# Side-chain choices in a minibinder for FluMu gp41

The starting design is an 89-residue minibinder with four helices, and modelling cannot place it reliably on its target, the Mu-like prophage FluMu protein gp41 from Oceanospirillaceae. All structures and binding outcomes here come from prediction, and none has been measured.

Target: MGNIKGKLTNGILFEGKKQTDYEMREVETAGELFDAEIESGGVENQLAFNGALIARQLVRVGDFTGPFGIEHIRKLSPQDFTELRKAQGKLSKASSESETEETV

Starting design: SEMERKAKEVAEELFEALKRNPGMSYSEKFDLMIRLMAEKGLTSKESIYHVLRKLVEIGRREGGVLSEEEIKSLEEPAERYKRVIEEAQ

Modelled complex:
Amino acid sequence: MGNIKGKLTNGILFEGKKQTDYEMREVETAGELFDAEIESGGVENQLAFNGALIARQLVRVGDFTGPFGIEHIRKLSPQDFTELRKAQGKLSKASSESETEETV
Amino acid sequence: SEMERKAKEVAEELFEALKRNPGMSYSEKFDLMIRLMAEKGLTSKESIYHVLRKLVEIGRREGGVLSEEEIKSLEEPAERYKRVIEEAQ
């Protein structure tokens, strides 16, 4: 299990500079999932739920190492959110065989 | 209550799925729980609380499927749901 590293197209603003390099980790505890559910107002709001979870999974974006919250995720361009969702999907797959499952 | 009975059914089905699929990621387990709950019409935080409580109960009764660490990782969120529910009243 390795973290995913990549680059955002638009990035986030931190200390007056655009930050684009990201590192994202796998969900490490069940608690993180439940915290995202509580913060988002429910899993039926998939955009908010997945965003809240991404905020927990982000290790850093450029020089910004957190804490990340939904407010950072809501400011992302659609392209950048999609990039992070792709990384999230890769991290959630079990190895060995299955990739048949779609996103939540 | 009916909600509690349905939550018990979800926990039982979830536990059986965990037995059959020990390699599931935390995200996959969570998604399965939510899907099973939705199939029975359960969407509330109170429902999640009861599913978690029943899953912990089953996991403690039937060893070898959930580790002590996994059980503790479910108990902590269950307490947070209890707080959220109480504060909403």
């Amino acid at each position: 299990m390795g973290n995913i590293k990549g680059k955002l197209t638009n990035g986030i603003l931190f200390e007056g500079k655009k930050q684009t390099d990201y590192e994202m980790r796998e969900v490490e505890t069940a608690g993180e999932l439940f915290d995202a559910e509580i913060e988002s107002g429910g899993v039926e709001n998939q955009l908010a739920f997945n965003g809240a979870l991404i905020a927990r999974q982000l290790v850093r974006v450029g020089d910004f190492t957190g804490p990340f919250g939904i407010e950072h995720i809501r400011k992302l361009s659609p392209q950048d959110f999609t990039e992070l969702r792709k990384a999230q999907g890769k991290l959630s797959k079990a190895s060995s065989e299955s990739e048949t499952e779609e996103t939540v | 209550s009916e909600m509690e009975r349905k939550a018990k059914e979800v926990a039982e089905e979830l536990f059986e799925a965990l037995k059959r699929n020990p390699g599931m990621s935390y995200s996959e387990k969570f998604d399965l729980m939510i899907r099973l709950m939705a199939e029975k019409g359960l969407t509330s935080k109170e429902s999640i609380y009861h599913v978690l409580r029943k899953l912990v109960e089953i996991g403690r009764r039937e060893g070898g499927v959930l580790s002590e660490e996994e059980i503790k990782s479910l108990e902590e969120p269950a307490e947070r749901y209890k707080r959220v529910i109480e504060e909403a009243q």

Each round mutates the working design, meaning the best binder so far, and is judged against it.

## Round 1: Phe30→Leu

What happens when leucine replaces this aromatic residue in helix 2?

Prediction: Computed binding goes down. Leucine is smaller, but neither version docks reliably, so contacts cannot explain the loss. Phe30 stays.

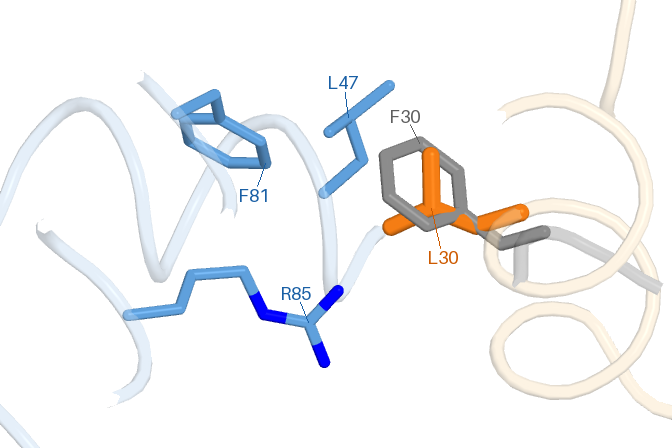
Phe30→Leu near target Leu47, Phe81 and Arg85, with the old binder overlaid on the new pose (old side chain gray, new orange, target residues blue). The close-ups each come from a single predicted structure, whose polar contacts are dashed; the description keeps to bonds found in a majority of the models.

## Round 2: Ser73→Asp

Does a negative charge here in helix 4 matter?

Prediction: Predicted affinity is essentially unchanged. The binder's placement remains uncertain, and serine is kept.

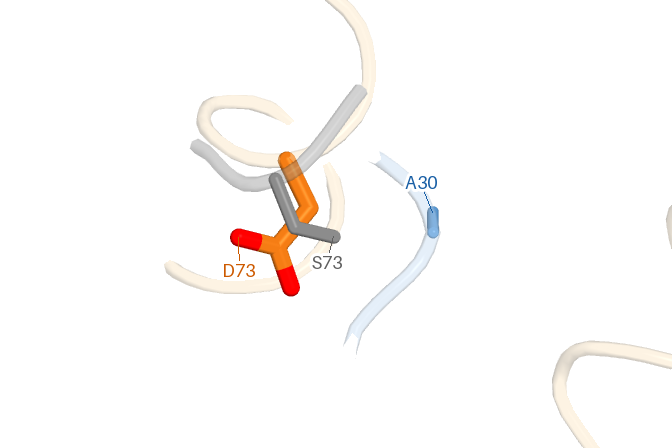
Ser73→Asp beside target Ala30.

## Round 3: Ser27→Asp and Val84→Asn

How do an acid in helix 2 and an amide in helix 4 fare together?

Prediction: The pair is inferior by the score and is dropped. There is no dependable interface to inspect, and neither mutation can be singled out.

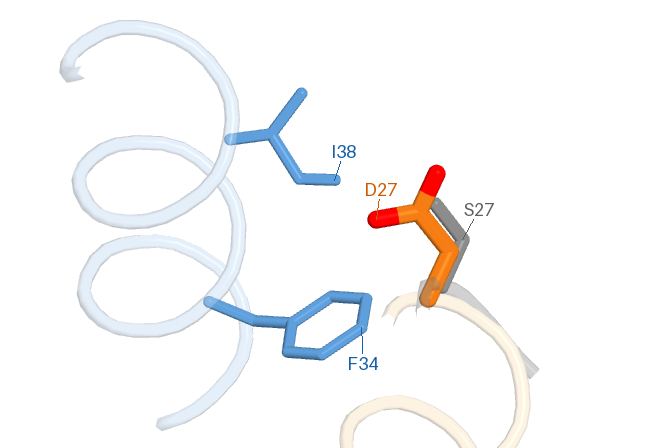
Ser27→Asp with target Phe34 and Ile38, the old binder overlaid on the new pose.

## Round 4: Tyr26→Arg and Ser27→Leu

What about a positive charge next to a hydrophobic residue in helix 2?

Prediction: The combination is expected to reduce affinity. With the complex still unresolved, the cause is unclear. The starting sequence remains the working design.

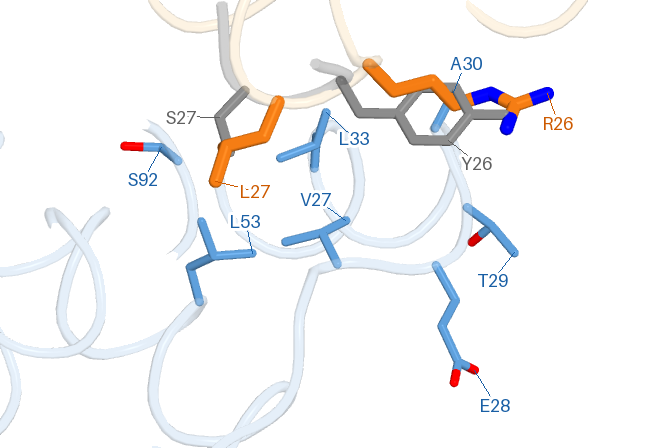
Tyr26→Arg and Ser27→Leu among target Val27, Thr29, Ala30 and Leu33.

## Round 5: Tyr26→His

What does a smaller ring do at position 26?

Prediction: Predicted affinity increases. The binder now takes a well-defined position, with His26 resting against target Thr29 and Ala30, where a loop meets a helix. The compact ring may fit this junction better than tyrosine does. His26 is carried forward.

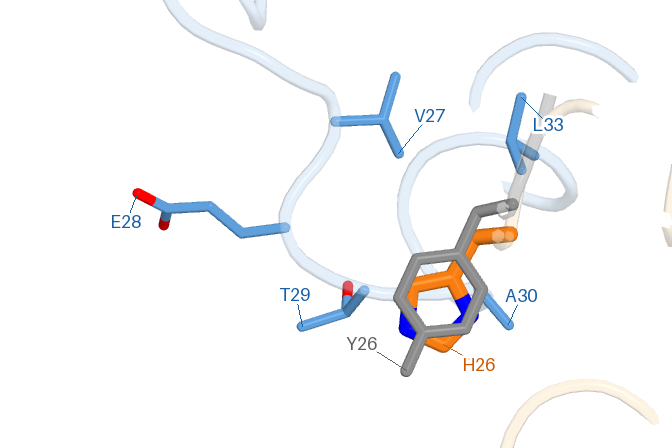
Tyr26→His with target Val27, Glu28, Thr29, Ala30 and Leu33.

## Round 6: Arg5→Glu and Val84→Ala

What follows from reversing a charge in helix 1 while shortening a side chain in helix 4?

Prediction: Computed binding goes down sharply. Binder Arg5 has no consistent target contact and Val84 only grazes target Ile38, yet the variant loses its defined placement. Altered charge or lost packing could contribute, but the two are not separated. Neither mutation is kept.

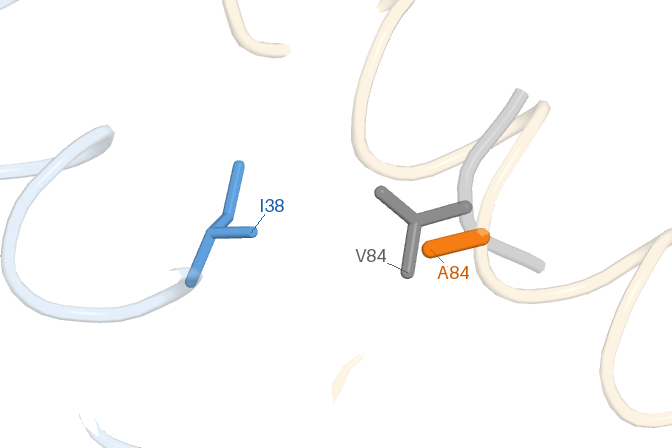
Val84→Ala beside target Ile38.

## Round 7: Leu52→Val and Arg80→His

How does the binder respond to shorter side chains in helices 3 and 4?

Prediction: These mutations are predicted to impair binding severely. In the working design, Leu52 lies against target Phe34 and Arg80 forms a salt bridge with target Asp35. The variant has no reliable docking and is discarded. Valine has less reach and histidine is mostly uncharged, so either could be responsible.

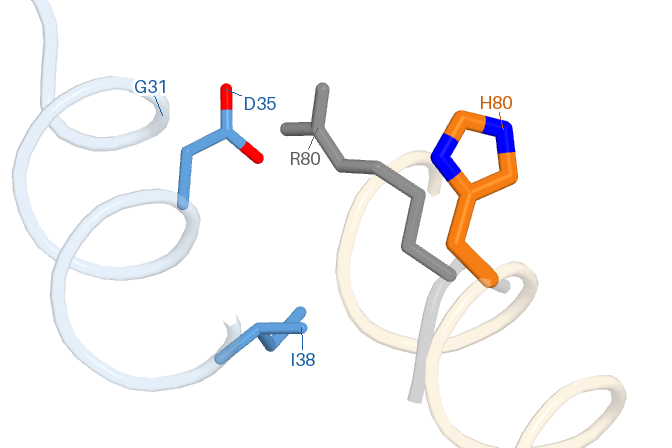
Arg80→His overlaid on the earlier pose, with target Gly31, Asp35 and Ile38.

## Round 8: Ser73→Glu

What does the longer acid do at position 73?

Prediction: The variant is far inferior by the score. Binder Ser73 makes no persistent contact with the target, so the contacts do not explain why glutamate leaves the docking uncertain. Serine stays.

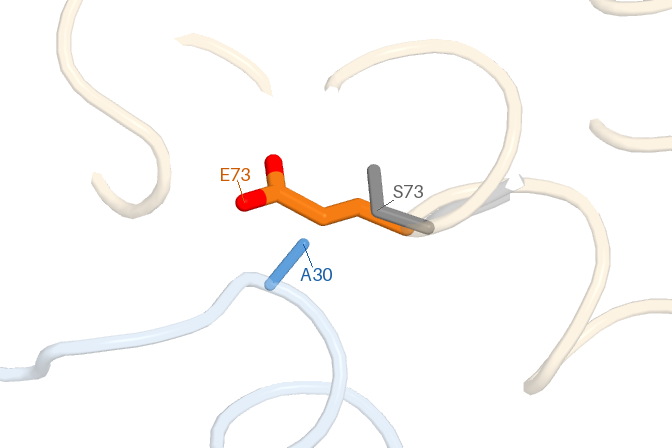
Ser73→Glu overlaid on the earlier pose, with target Ala30.

## Round 9: Pro77→Leu

How does leucine compare with proline in helix 4?

Prediction: Predicted affinity decreases. Binder Pro77 sits against target Phe34, and with leucine the complex becomes ill-defined. Leucine usually suits a helix better, but its shape may fit this spot poorly. The mutation is dropped.

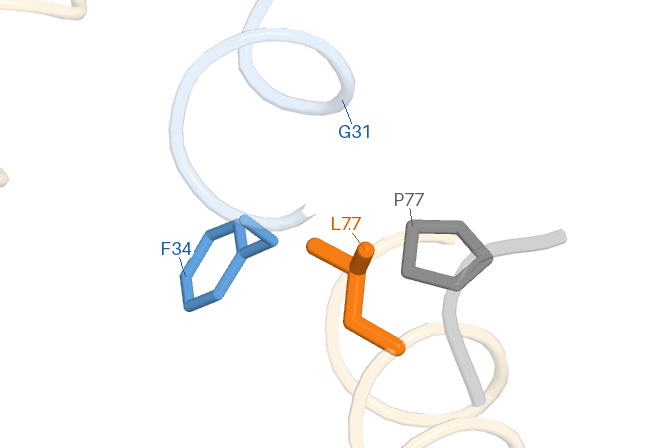
Pro77→Leu with target Gly31 and Phe34.

## Round 10: Pro77→Ile

How does isoleucine compare with the same proline?

Prediction: It is expected to enhance affinity. Ile77 keeps the contact with target Phe34 and adds Ala30 and Gly31 on the same target helix. Those small residues allow a close approach, and isoleucine, which branches nearer the backbone than leucine, probably fills the space more snugly. Ile77 joins the working design.

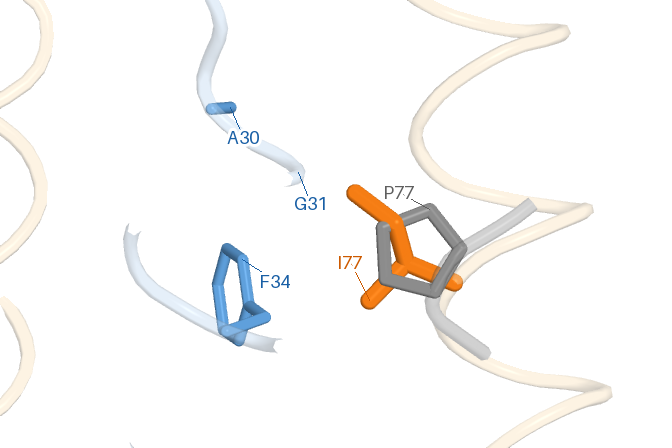
Pro77→Ile with target Ala30, Gly31 and Phe34.

## Round 11: Phe30→Ile

What is the effect of trading this helix 2 ring for a branched side chain?

Prediction: Computed binding drops steeply. Binder Phe30 nestles among target Leu33, Phe34, Glu37, Val43 and Phe49, whereas the variant has no trustworthy placement. Since leucine also loses here, this largely hydrophobic patch seems to need a broad, flat ring. Phe30 is retained.

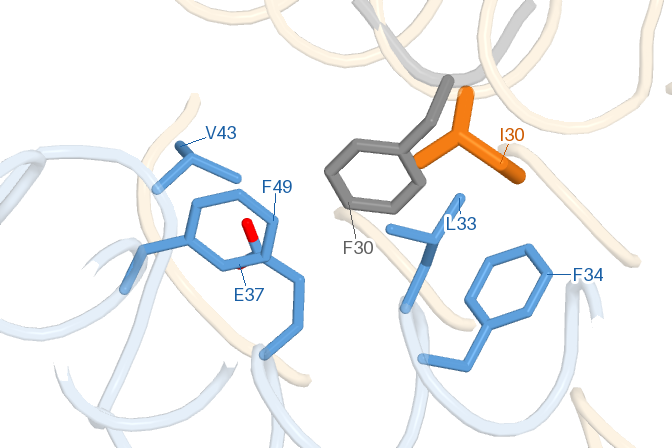
Phe30→Ile among target Leu33, Phe34, Glu37, Val43 and Phe49.

## Round 12: Ile34→Phe

What does the opposite exchange do, one turn along binder helix 2?

Prediction: It is expected to reduce affinity greatly. Binder Ile34 meets Val43 in a target loop, and phenylalanine leaves the docking unresolved. The ring may be too bulky for the space, so isoleucine stays.

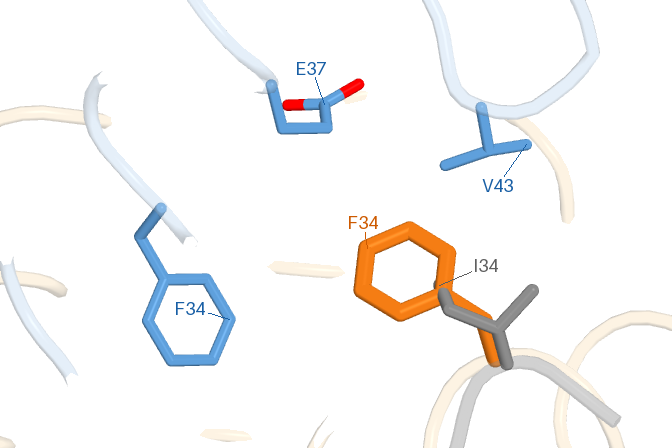
Binder Ile34→Phe with target Phe34, Glu37 and Val43.

## Round 13: Ser27→Asn

Does an amide in place of a hydroxyl make a difference at position 27?

Prediction: Asparagine is superior by the score and is adopted. Both side chains only brush target Val27, Leu33 and Ser92, so the contacts offer no clear reason for the gain.

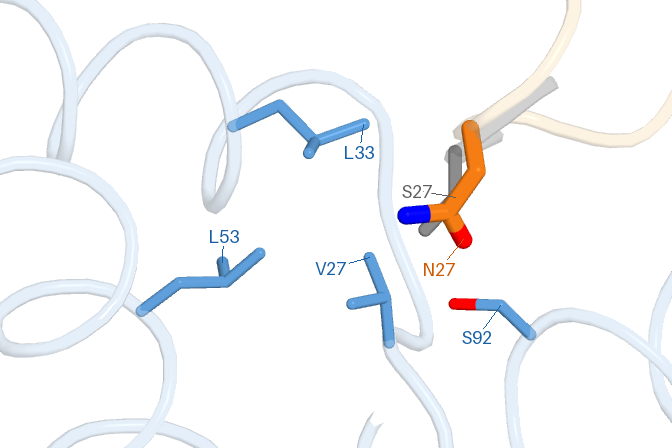
Ser27→Asn with target Val27, Leu33, Leu53 and Ser92.

## Round 14: Ile77→Ser

How does a small polar residue fare at position 77?

Prediction: Predicted affinity decreases markedly. Serine still touches target Phe34 but gives up Ala30 and Gly31. The binder also shifts, losing the hydrogen bond from its Glu28 to target Ser96 and the packing of its Lys45 against target Ile38. Isoleucine appears to help seat the whole binder, and it is kept.

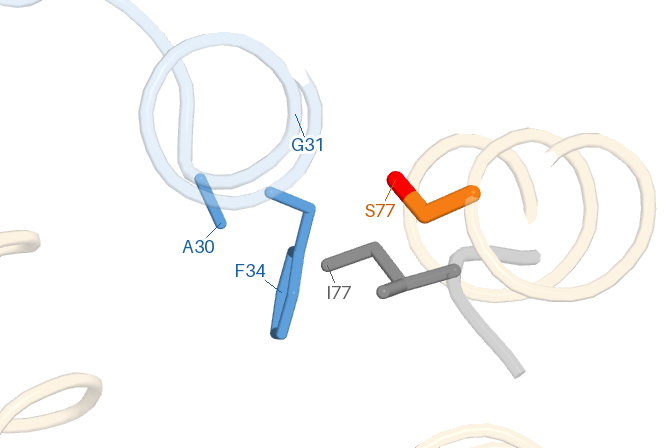
Ile77→Ser with target Ala30, Gly31 and Phe34.

## Round 15: Ile77→Tyr

How does a large aromatic residue fare there?

Prediction: Tyrosine is predicted to impair binding substantially. It retains contact with target Ala30, Gly31 and Phe34, and adds a hydrogen bond to the Gly31 backbone. However, binder Ile48 loses its packing against target Phe34, and binder Tyr81 loses its hydrogen bond to that residue's backbone. Accommodating the ring probably costs more elsewhere than it gains locally. Ile77 remains.

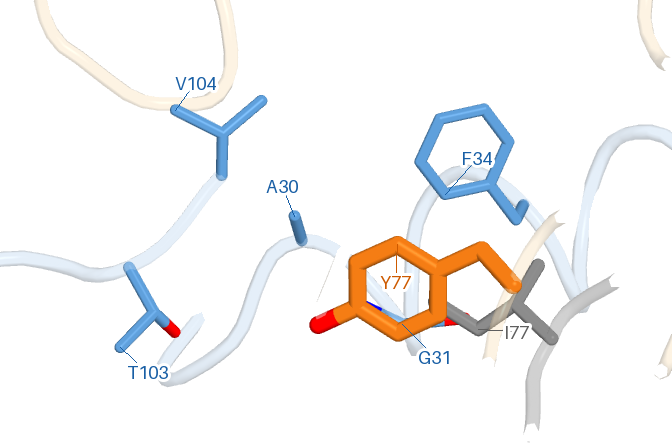
Ile77→Tyr with target Ala30, Gly31, Phe34, Thr103 and Val104.

## Round 16: Asn27→Glu and Asp31→Phe

What happens when helix 2 gains one acid and trades another for a ring?

Prediction: Computed binding goes up. Where Asn27 makes only glancing contact, Glu27 lies against target Val27 and Leu33 and hydrogen-bonds to the backbone of target Lys93. Binder Asp31 has no lasting partner on the target, while Phe31 meets target Phe49. Binder Glu28 exchanges its hydrogen bond to target Ser96 for packing against Ala94. Longer reach and added aromatic contact are both plausible causes, and this round cannot divide the credit. Both mutations are carried forward.

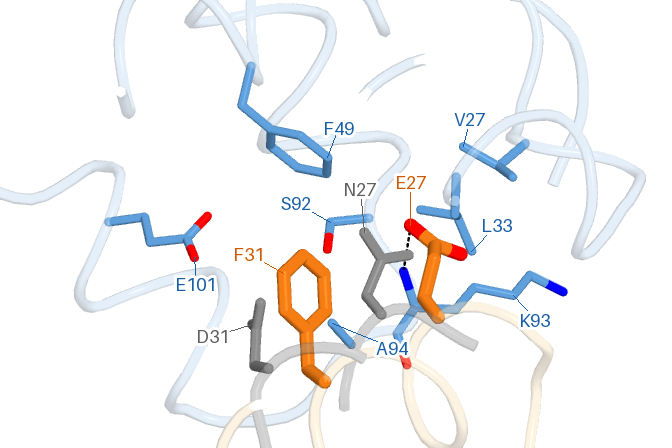
Asn27→Glu and Asp31→Phe with target Val27, Leu33, Phe49, Lys93 and Ala94.

## Round 17: Glu27→Leu

What does a purely hydrophobic side chain do at position 27?

Prediction: Leucine is much inferior by the score. It keeps the contact with target Leu33 but loses target Val27 and the hydrogen bond to Lys93. Binder Glu28 and Arg80 also stop packing against target Ala94 and Ile38, respectively. Glutamate likely suits the site because its carbon stem packs while its tip accepts a hydrogen bond. Glu27 stays.

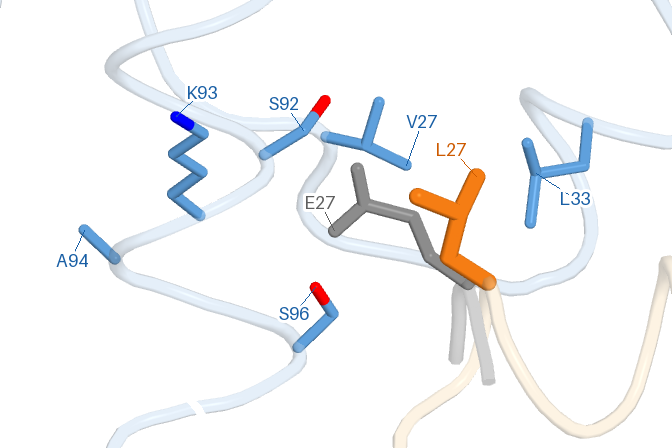
Glu27→Leu with target Val27, Leu33, Ser92, Lys93, Ala94 and Ser96.

## The final design

The best design of the series carries Tyr26→His, Ser27→Glu, Asp31→Phe and Pro77→Ile. Its predicted binding is far better than that of the starting design, and its interface is modelled with confidence.

Final sequence: SEMERKAKEVAEELFEALKRNPGMSHEEKFFLMIRLMAEKGLTSKESIYHVLRKLVEIGRREGGVLSEEEIKSLEEIAERYKRVIEEAQ

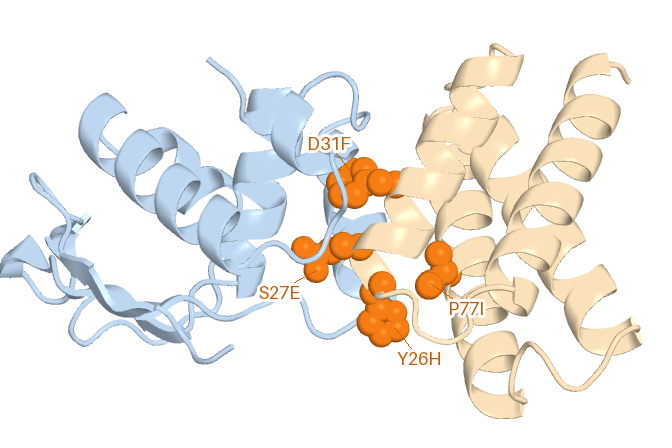
The whole final complex, with the target pale blue, the binder pale orange and side chains that differ from the start as orange spheres.

## What this target wants from a binder

The predictions favor a closely fitted hydrophobic surface around target Phe34, supplied by binder Phe30, Met33, Ile48, Leu52, Ile77 and Tyr81. Among the residues tried, position 30 prefers an aromatic ring and position 77 prefers isoleucine. Binder Phe31, Ile34 and Val84 extend this surface to target Phe49, Val43 and Ile38, respectively.

Around it, the favored polar side chains have long reach. Binder Lys45 and Arg80 form salt bridges with target Glu37 and Asp35, while Tyr81 hydrogen-bonds to target Glu37 and the Phe34 backbone. Binder Glu27 reaches the target's Lys93 backbone, next to a compact histidine at position 26. Some of these roles rest on modelled contacts alone, since binder positions 33, 45, 48 and 81 are never varied.

The predictions argue against aliphatic replacements at binder position 30, aromatic bulk at 34 or 77, serine or leucine at 77, leucine at 27 and glutamate at 73. Shortening Leu52, Arg80 or Val84 also looks risky, although that evidence comes only from paired mutations.